# A minibinder at the surface of a DjlA domain protein

The starting design is a 66-residue minibinder that lays its first and third helices against the target, a co-chaperone DjlA N-terminal domain-containing protein. The structures here are computed rather than measured, so read every effect on binding as a prediction.

Target sequence, possibly one domain of the protein: MFGMFKKKTAAVKVELKKVENRDLMEAIVGGCLLVAAADGEIEKEETAKLDQLLRSNPRLSHYGNEITALITRFSEQLEAGFRVGRMNILREIEDIKNDPKEAEEVFVNMLTIAEADGEIEPEEQKVLEEVGRRLGLRIEDYL

Starting binder: PELTPDQQLALRLKKILLAIFKRRGFTSEEFDRELEESKREADPGISVPIFFFQLLGRLFRIIRAR

Structure prediction before any mutation:
Amino acid sequence: MFGMFKKKTAAVKVELKKVENRDLMEAIVGGCLLVAAADGEIEKEETAKLDQLLRSNPRLSHYGNEITALITRFSEQLEAGFRVGRMNILREIEDIKNDPKEAEEVFVNMLTIAEADGEIEPEEQKVLEEVGRRLGLRIEDYL
Amino acid sequence: PELTPDQQLALRLKKILLAIFKRRGFTSEEFDRELEESKREADPGISVPIFFFQLLGRLFRIIRAR
Repeated sequence: MFGMFKKKTAAVKVELKKVENRDLMEAIVGGCLLVAAADGEIEKEETAKLDQLLRSNPRLSHYGNEITALITRFSEQLEAGFRVGRMNILREIEDIKNDPKEAEEVFVNMLTIAEADGEIEPEEQKVLEEVGRRLGLRIEDYL
Repeated sequence: PELTPDQQLALRLKKILLAIFKRRGFTSEEFDRELEESKREADPGISVPIFFFQLLGRLFRIIRAR
């Protein structure tokens, strides 16, 4: 009885963490997509590269194809209207702004995406600054 | 000798991640241990960006477990 009750409680905690972590996953995917699309264009090569990078992150890899589907959904929103799509993604990012650990994790993933292709381009810096303002974080505190 | 572009990128990403995770209570020794473990787990020929995304997730997994 006690062993079975403890295992059941542990499984519930794991599933609850997966539900709570979904908002974080969506914020990371959204933020990294904004960096990848910072110049206003969404290329298949860029989204494929982003999908590979995000799915390689052990914090996110258990989401599997859900990451790919979310990249597609956010990309479609941006293509339908870039300003509106960007604002929608920024709202998803703000959903985690009151958790400082999650906000930093989102920002660091975005920074790593921007740095991965070399020096941060001006358009990428603008995206990082906008997300940073919303999350209370600054690029200079990390570089 | 001059560093290759991949070596320059790896050093830049390492420096950024080290600074971040030291603020979260990692010692340099703990960070280096996780870096070396990530090297052992990585597929041969892994690209620098993929490697550091694997390391990043590993480090945040540790932070969130504490």

Binder helix 1 runs along the target's Glu104, Val108 and Glu115 and reaches its C-terminal Tyr142 and Leu143. Helix 3 lies between the target stretch from Gln52 to Arg59 and the target helix bearing Asn109 and Thr112. All mutations are in the binder, and each variant is built on and compared with the best design so far.

## Helix 3 and its neighbors

What follows from changing arginine 64 to lysine, when the arginine forms salt bridges with the target's Glu102 and Glu105 and rests against its Arg59? The modelled interface deteriorates. Lys64 loses both bridges yet stays near the positive charge of target Arg59. Lysine keeps the charge, but it probably lacks the reach and the broad guanidinium group needed to engage both carboxylates.

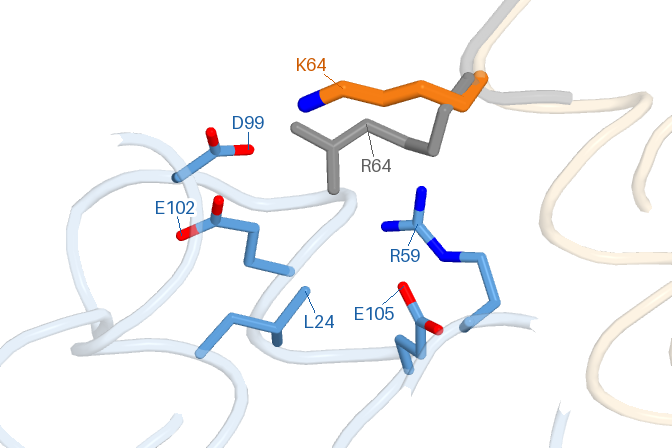
Arginine 64 to lysine, with the old side chain in gray, the new one in orange, and target residues including Arg59, Glu102 and Glu105 in blue. In every panel, a dashed line is a polar contact in that particular model; the text follows the consensus of the predictions, so the two can differ.

Binder Phe53 sits against target Leu53, Thr112 and Ile113, while binder Gln54 touches target Ser56. What happens on mutating phenylalanine 53 to histidine and glutamine 54 to asparagine? The pair makes the modelled interface deteriorate. His53 hydrogen-bonds to the target's Asn57 and Asn109 but leaves its Thr112 and Ile113, and Asn54 bonds to target Ser56. The new bonds may not repay the lost packing, though either mutation could be responsible.

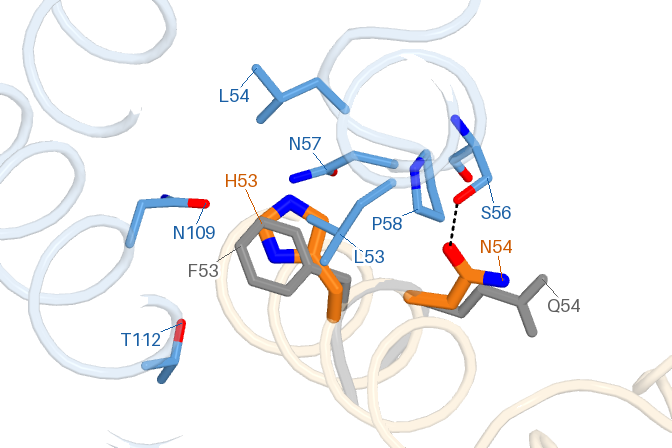
Phenylalanine 53 to histidine and glutamine 54 to asparagine, near target Leu53, Ser56, Asn57 and Asn109.

How does isoleucine 50 to tyrosine fare, at a position touching target Gln52 and Leu53? The modelled interface deteriorates. Tyr50 keeps both neighbors, adds target Ser56 and hydrogen-bonds to the Gln52 backbone, so its own contacts do not explain the result. Binder Arg12 loses its bond to the backbone of target Glu115, suggesting that the ring shifts how the binder sits.

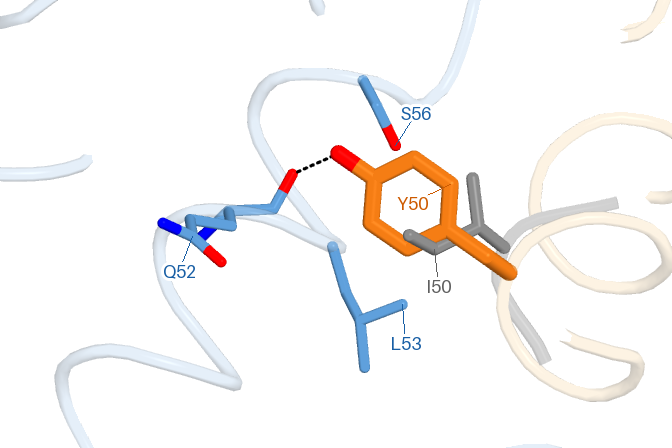
Isoleucine 50 to tyrosine beside target Gln52, Leu53 and Ser56.

Binder Pro49 touches target Ala116, and binder Phe60 covers target Arg59, Glu105 and Val108. What do proline 49 to phenylalanine and phenylalanine 60 to histidine do together? The modelled interface deteriorates sharply. Phe49 gains target Leu53, Thr112 and Ile113, while His60 loses target Val108. Crowding at position 49 and poorer nonpolar cover at position 60 are both plausible causes.

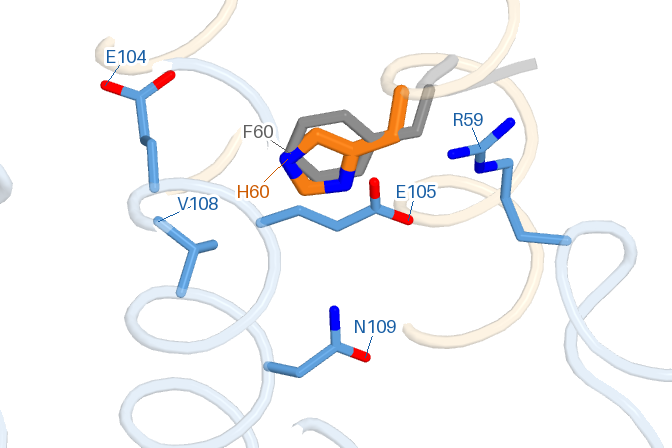
Phenylalanine 60 to histidine near target Arg59, Glu105 and Val108.

Consider isoleucine 16 to valine, leucine 17 to isoleucine and leucine 56 to isoleucine. Ile16 meets target Glu115 and Leu143, Leu17 grazes target Thr112, and Leu56 lies on target Asn109 and Thr112. How does the interface respond? In the model it deteriorates greatly, and the binder has no reliable placement. All the new side chains branch at the beta carbon, which may suit these helices and their packing poorly, but there are no contacts to confirm this.

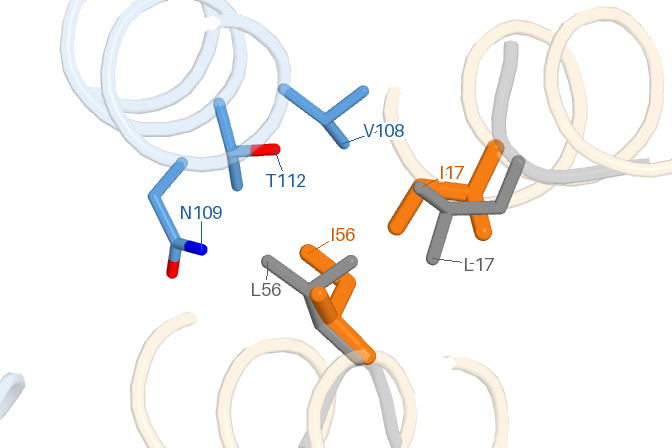
Leucine 56 to isoleucine and leucine 17 to isoleucine, with target Val108, Asn109 and Thr112.

## The site between the target's Leu53 and Asn109

What about phenylalanine 53 to glutamine alone, replacing the ring that contacts target Leu53, Thr112 and Ile113? The modelled interface improves, and this mutation is the first carried forward. Gln53 retains the target's Leu53, touches its Asn57 and hydrogen-bonds to its Asn109. A flexible stem ending in an amide seems to suit this partly polar site. Histidine also reaches Asn109, so that bond alone does not guarantee a better variant.

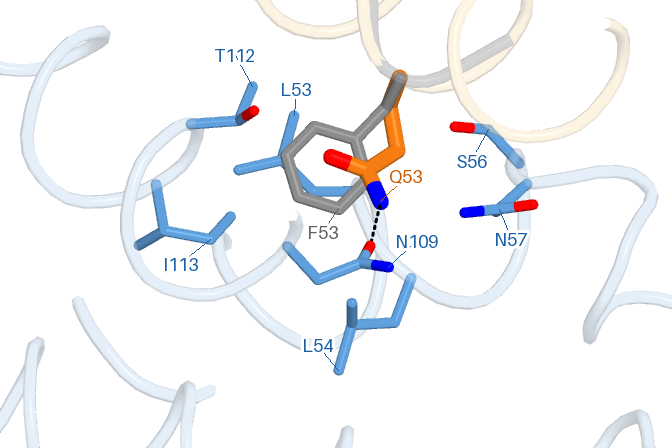
Phenylalanine 53 to glutamine among target Leu53, Asn57, Asn109 and Thr112.

With binder Gln53 bonded to target Asn109, and binder Leu56 against target Val108, Asn109 and Thr112, what comes of glutamine 53 to threonine plus leucine 56 to histidine? The modelled interface deteriorates severely, leaving no trustworthy bound arrangement. Threonine may be too short to make the bond, and histidine may be too polar for leucine's place, but the effects cannot be separated.

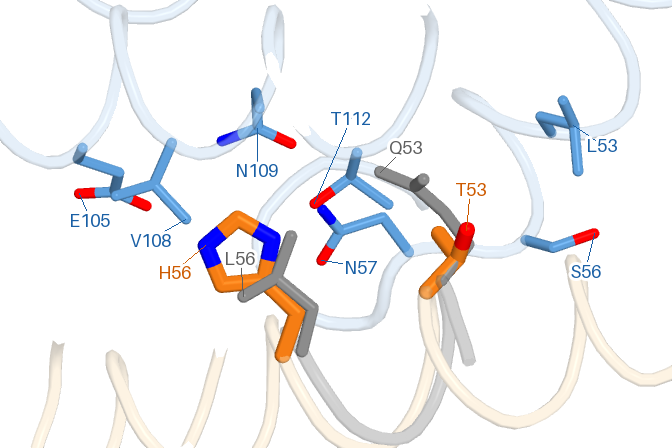
Glutamine 53 to threonine and leucine 56 to histidine, near target Leu53, Val108, Asn109 and Thr112.

Binder Leu13 brushes target Thr112 and Glu115, Gln53 bonds to target Asn109, and Phe60 covers target Arg59, Glu105 and Val108. What is the effect of leucine 13 to threonine, glutamine 53 to methionine and phenylalanine 60 to valine? The result is a large deterioration of the modelled interface. Thr13 only skims target Glu115, Met53 packs more widely but lacks the hydrogen bond, and Val60 misses target Val108. The lost bond and the lost ring could both contribute.

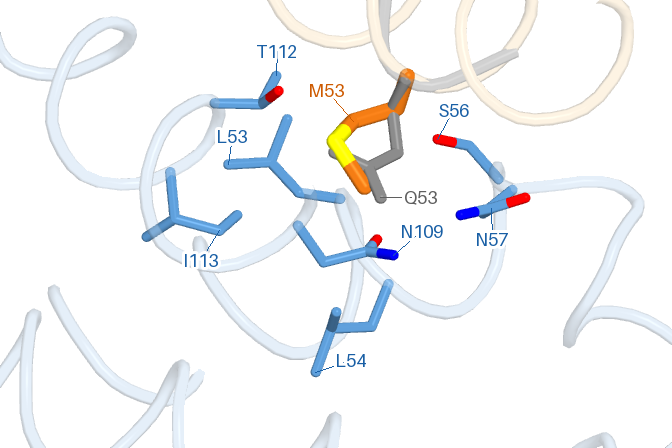
Glutamine 53 to methionine among target Leu53, Asn57, Thr112 and Ile113.

## Helix 1 and the target's glutamates

Binder Ile20 rests on target Val108 and Tyr142. What does isoleucine 20 to arginine do there? The modelled interface deteriorates markedly, and no dependable pose emerges. A long, charged side chain is probably hard to accommodate against this largely nonpolar patch.

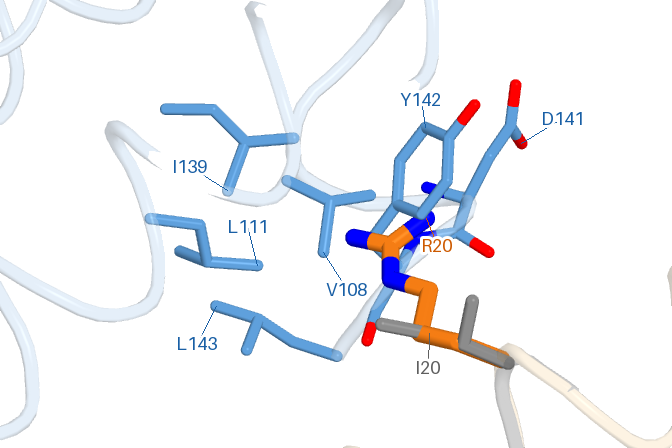
Isoleucine 20 to arginine, with the designs superimposed, near target Val108, Leu111 and Tyr142.

Binder Arg12 forms a salt bridge with target Glu115 and hydrogen-bonds to its backbone. How does arginine 12 to tyrosine turn out? The modelled interface deteriorates steeply, and the binder's position becomes uncertain. Tyrosine cannot supply the positive charge, which suggests that the pairing with Glu115 helps anchor helix 1.

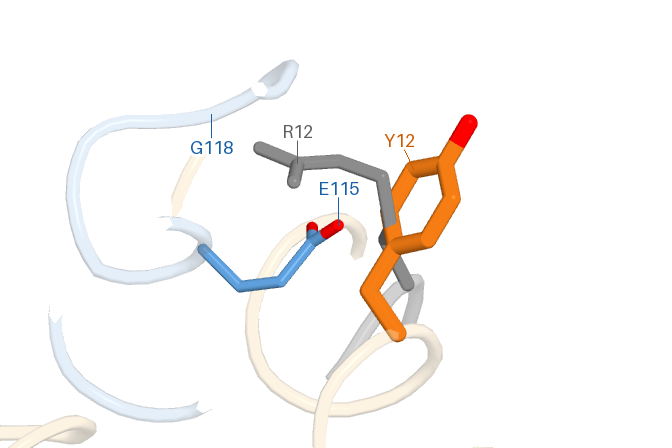
Arginine 12 to tyrosine beside target Glu115 and Gly118.

Binder Arg12 and Arg24 form salt bridges with target Glu115 and Glu104 respectively, and binder Gln53 bonds to target Asn109. What happens with arginine 12 to serine, arginine 24 to glutamine and glutamine 53 to asparagine? Together they make the modelled interface deteriorate greatly. Ser12 and Gln24 hydrogen-bond to the same glutamates without pairing charges, and the shorter Asn53 bonds to target Asn57 instead. Given the tyrosine variant, losing Arg12 is a likely contributor, though it is not isolated here.

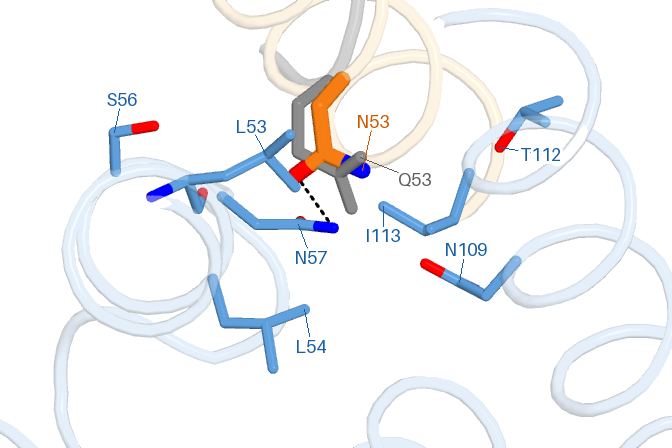
Glutamine 53 to asparagine near target Leu53, Asn57 and Asn109.

## The edges of the interface

What do arginine 24 to threonine and glutamine 54 to isoleucine bring, where Arg24 pairs with target Glu104 and Gln54 touches target Ser56? The modelled interface deteriorates by a wide margin. Thr24 makes no lasting target contact, while Ile54 lies against target Ser56 and Pro58. The cost may come from letting go of Glu104 or from placing a branched, nonpolar group beside a serine.

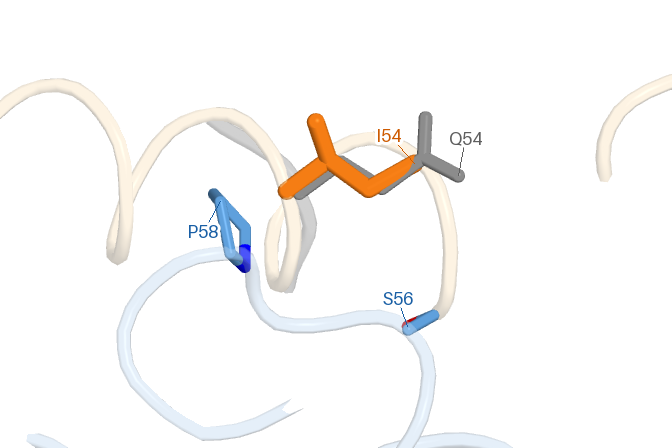
Glutamine 54 to isoleucine beside target Ser56 and Pro58.

Binder Arg24 still pairs with target Glu104, and binder Ile50 touches target Gln52 and Leu53. How do arginine 24 to asparagine and isoleucine 50 to glutamine fare? The modelled interface improves, and both mutations join Gln53 in the best design so far. Asn24 hydrogen-bonds to target Glu104, Gln50 keeps target Leu53, and binder Ala19 now meets target Tyr142. A shorter residue at 24 may let helix 1 settle closer, but neither mutation can claim the gain alone.

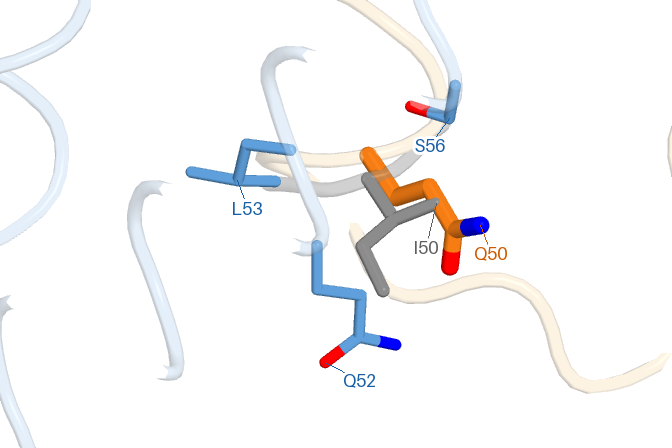
Isoleucine 50 to glutamine beside target Gln52, Leu53 and Ser56.

Binder Ile16 now contacts target Leu111, Glu115 and Leu143, while binder Arg23 forms a salt bridge with target Glu104 and leans on target Tyr142. What follows from isoleucine 16 to leucine and arginine 23 to phenylalanine? The modelled interface deteriorates heavily, with no convincing placement of the binder. Phenylalanine cannot form the bridge, and leucine may fit isoleucine's niche poorly, so either could be at fault.

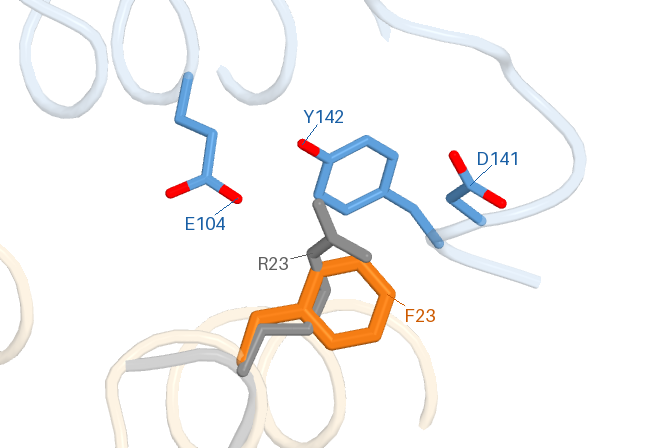
Arginine 23 to phenylalanine, with the designs superimposed, near target Glu104, Asp141 and Tyr142.

Take isoleucine 20 to alanine, glutamine 50 to isoleucine and arginine 61 to serine. Ile20 touches target Glu104, Val108 and Tyr142, Gln50 meets target Leu53, and Arg61 bonds to the backbone of target Pro58 and lies against target Arg59. Which way does this variant go? The modelled interface improves, and all three mutations are kept. Ala20 retains target Tyr142, Ile50 meets target Gln52, and Ser61 hydrogen-bonds to the backbone of target Lys17. Removing a positive charge near the target's Arg59 and Lys17 may ease repulsion, although each mutation's share is unknown.

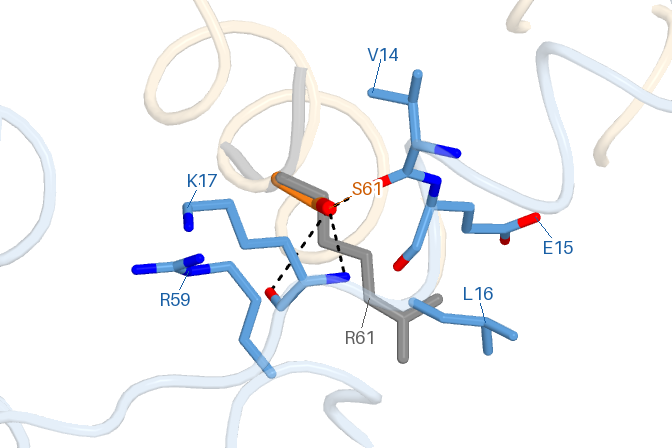
Arginine 61 to serine, with the designs superimposed, near target Leu16, Lys17 and Arg59.

Binder Glu41, on helix 2, has no persistent target contact, and binder Ala65 only grazes target Lys17. What do glutamate 41 to isoleucine and alanine 65 to tyrosine change? The modelled interface holds about steady, and neither mutation is kept. Ile41 remains out of contact, while Tyr65 rests on target Val14 and Lys17, perhaps too exposed to add much.

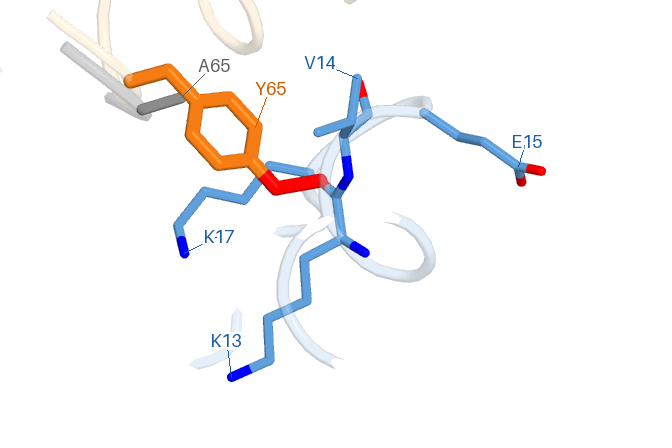
Alanine 65 to tyrosine near target Val14 and Lys17.

## The whole interface

The best design overall carries isoleucine 20 to alanine, arginine 24 to asparagine, phenylalanine 53 to glutamine and arginine 61 to serine, with position 50 back at isoleucine. Its modelled interface is greatly improved over the start and is predicted with confidence.

Final binder: PELTPDQQLALRLKKILLAAFKRNGFTSEEFDRELEESKREADPGISVPIFFQQLLGRLFSIIRAR

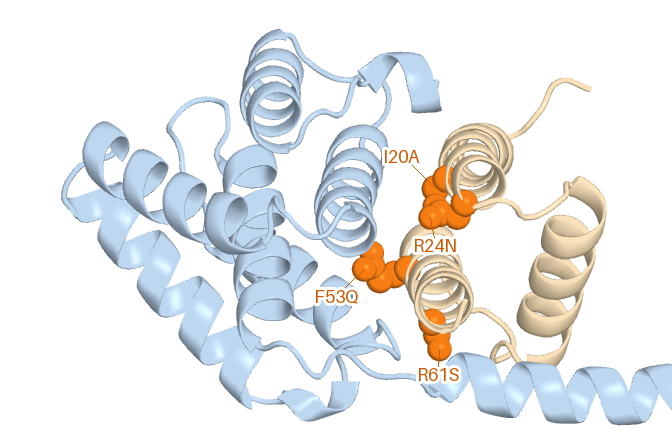
The final complex, with the target in pale blue, the binder in pale orange and the side chains that differ from the start as orange spheres.

On binder helix 1, the predictions favor arginine at 12 for target Glu115. The favored design also places Ile16 against target Leu111 and Leu143, and Arg23 against target Glu104, Asp141 and Tyr142, though these two positions are varied only alongside others. Small nonpolar residues at 19 and 20 suffice against target Tyr142, and a short amide at 24 can engage target Glu104.

On binder helix 3, the predictions most clearly favor glutamine at 53, spanning target Leu53 and Asn109, and arginine at 64 for the acidic patch around target Glu102. Combined mutations lend more tentative support to leucine at 56 and phenylalanine at 60 over target Val108, and to a small, neutral, polar residue at 61 near target Lys17. Position 50 accepts isoleucine or glutamine.

The models argue against tyrosine at binder positions 12 and 50, arginine at 20 and lysine at 64. They also caution against assuming that a similar side chain is a safe substitute, or that added contacts mean stronger predicted binding.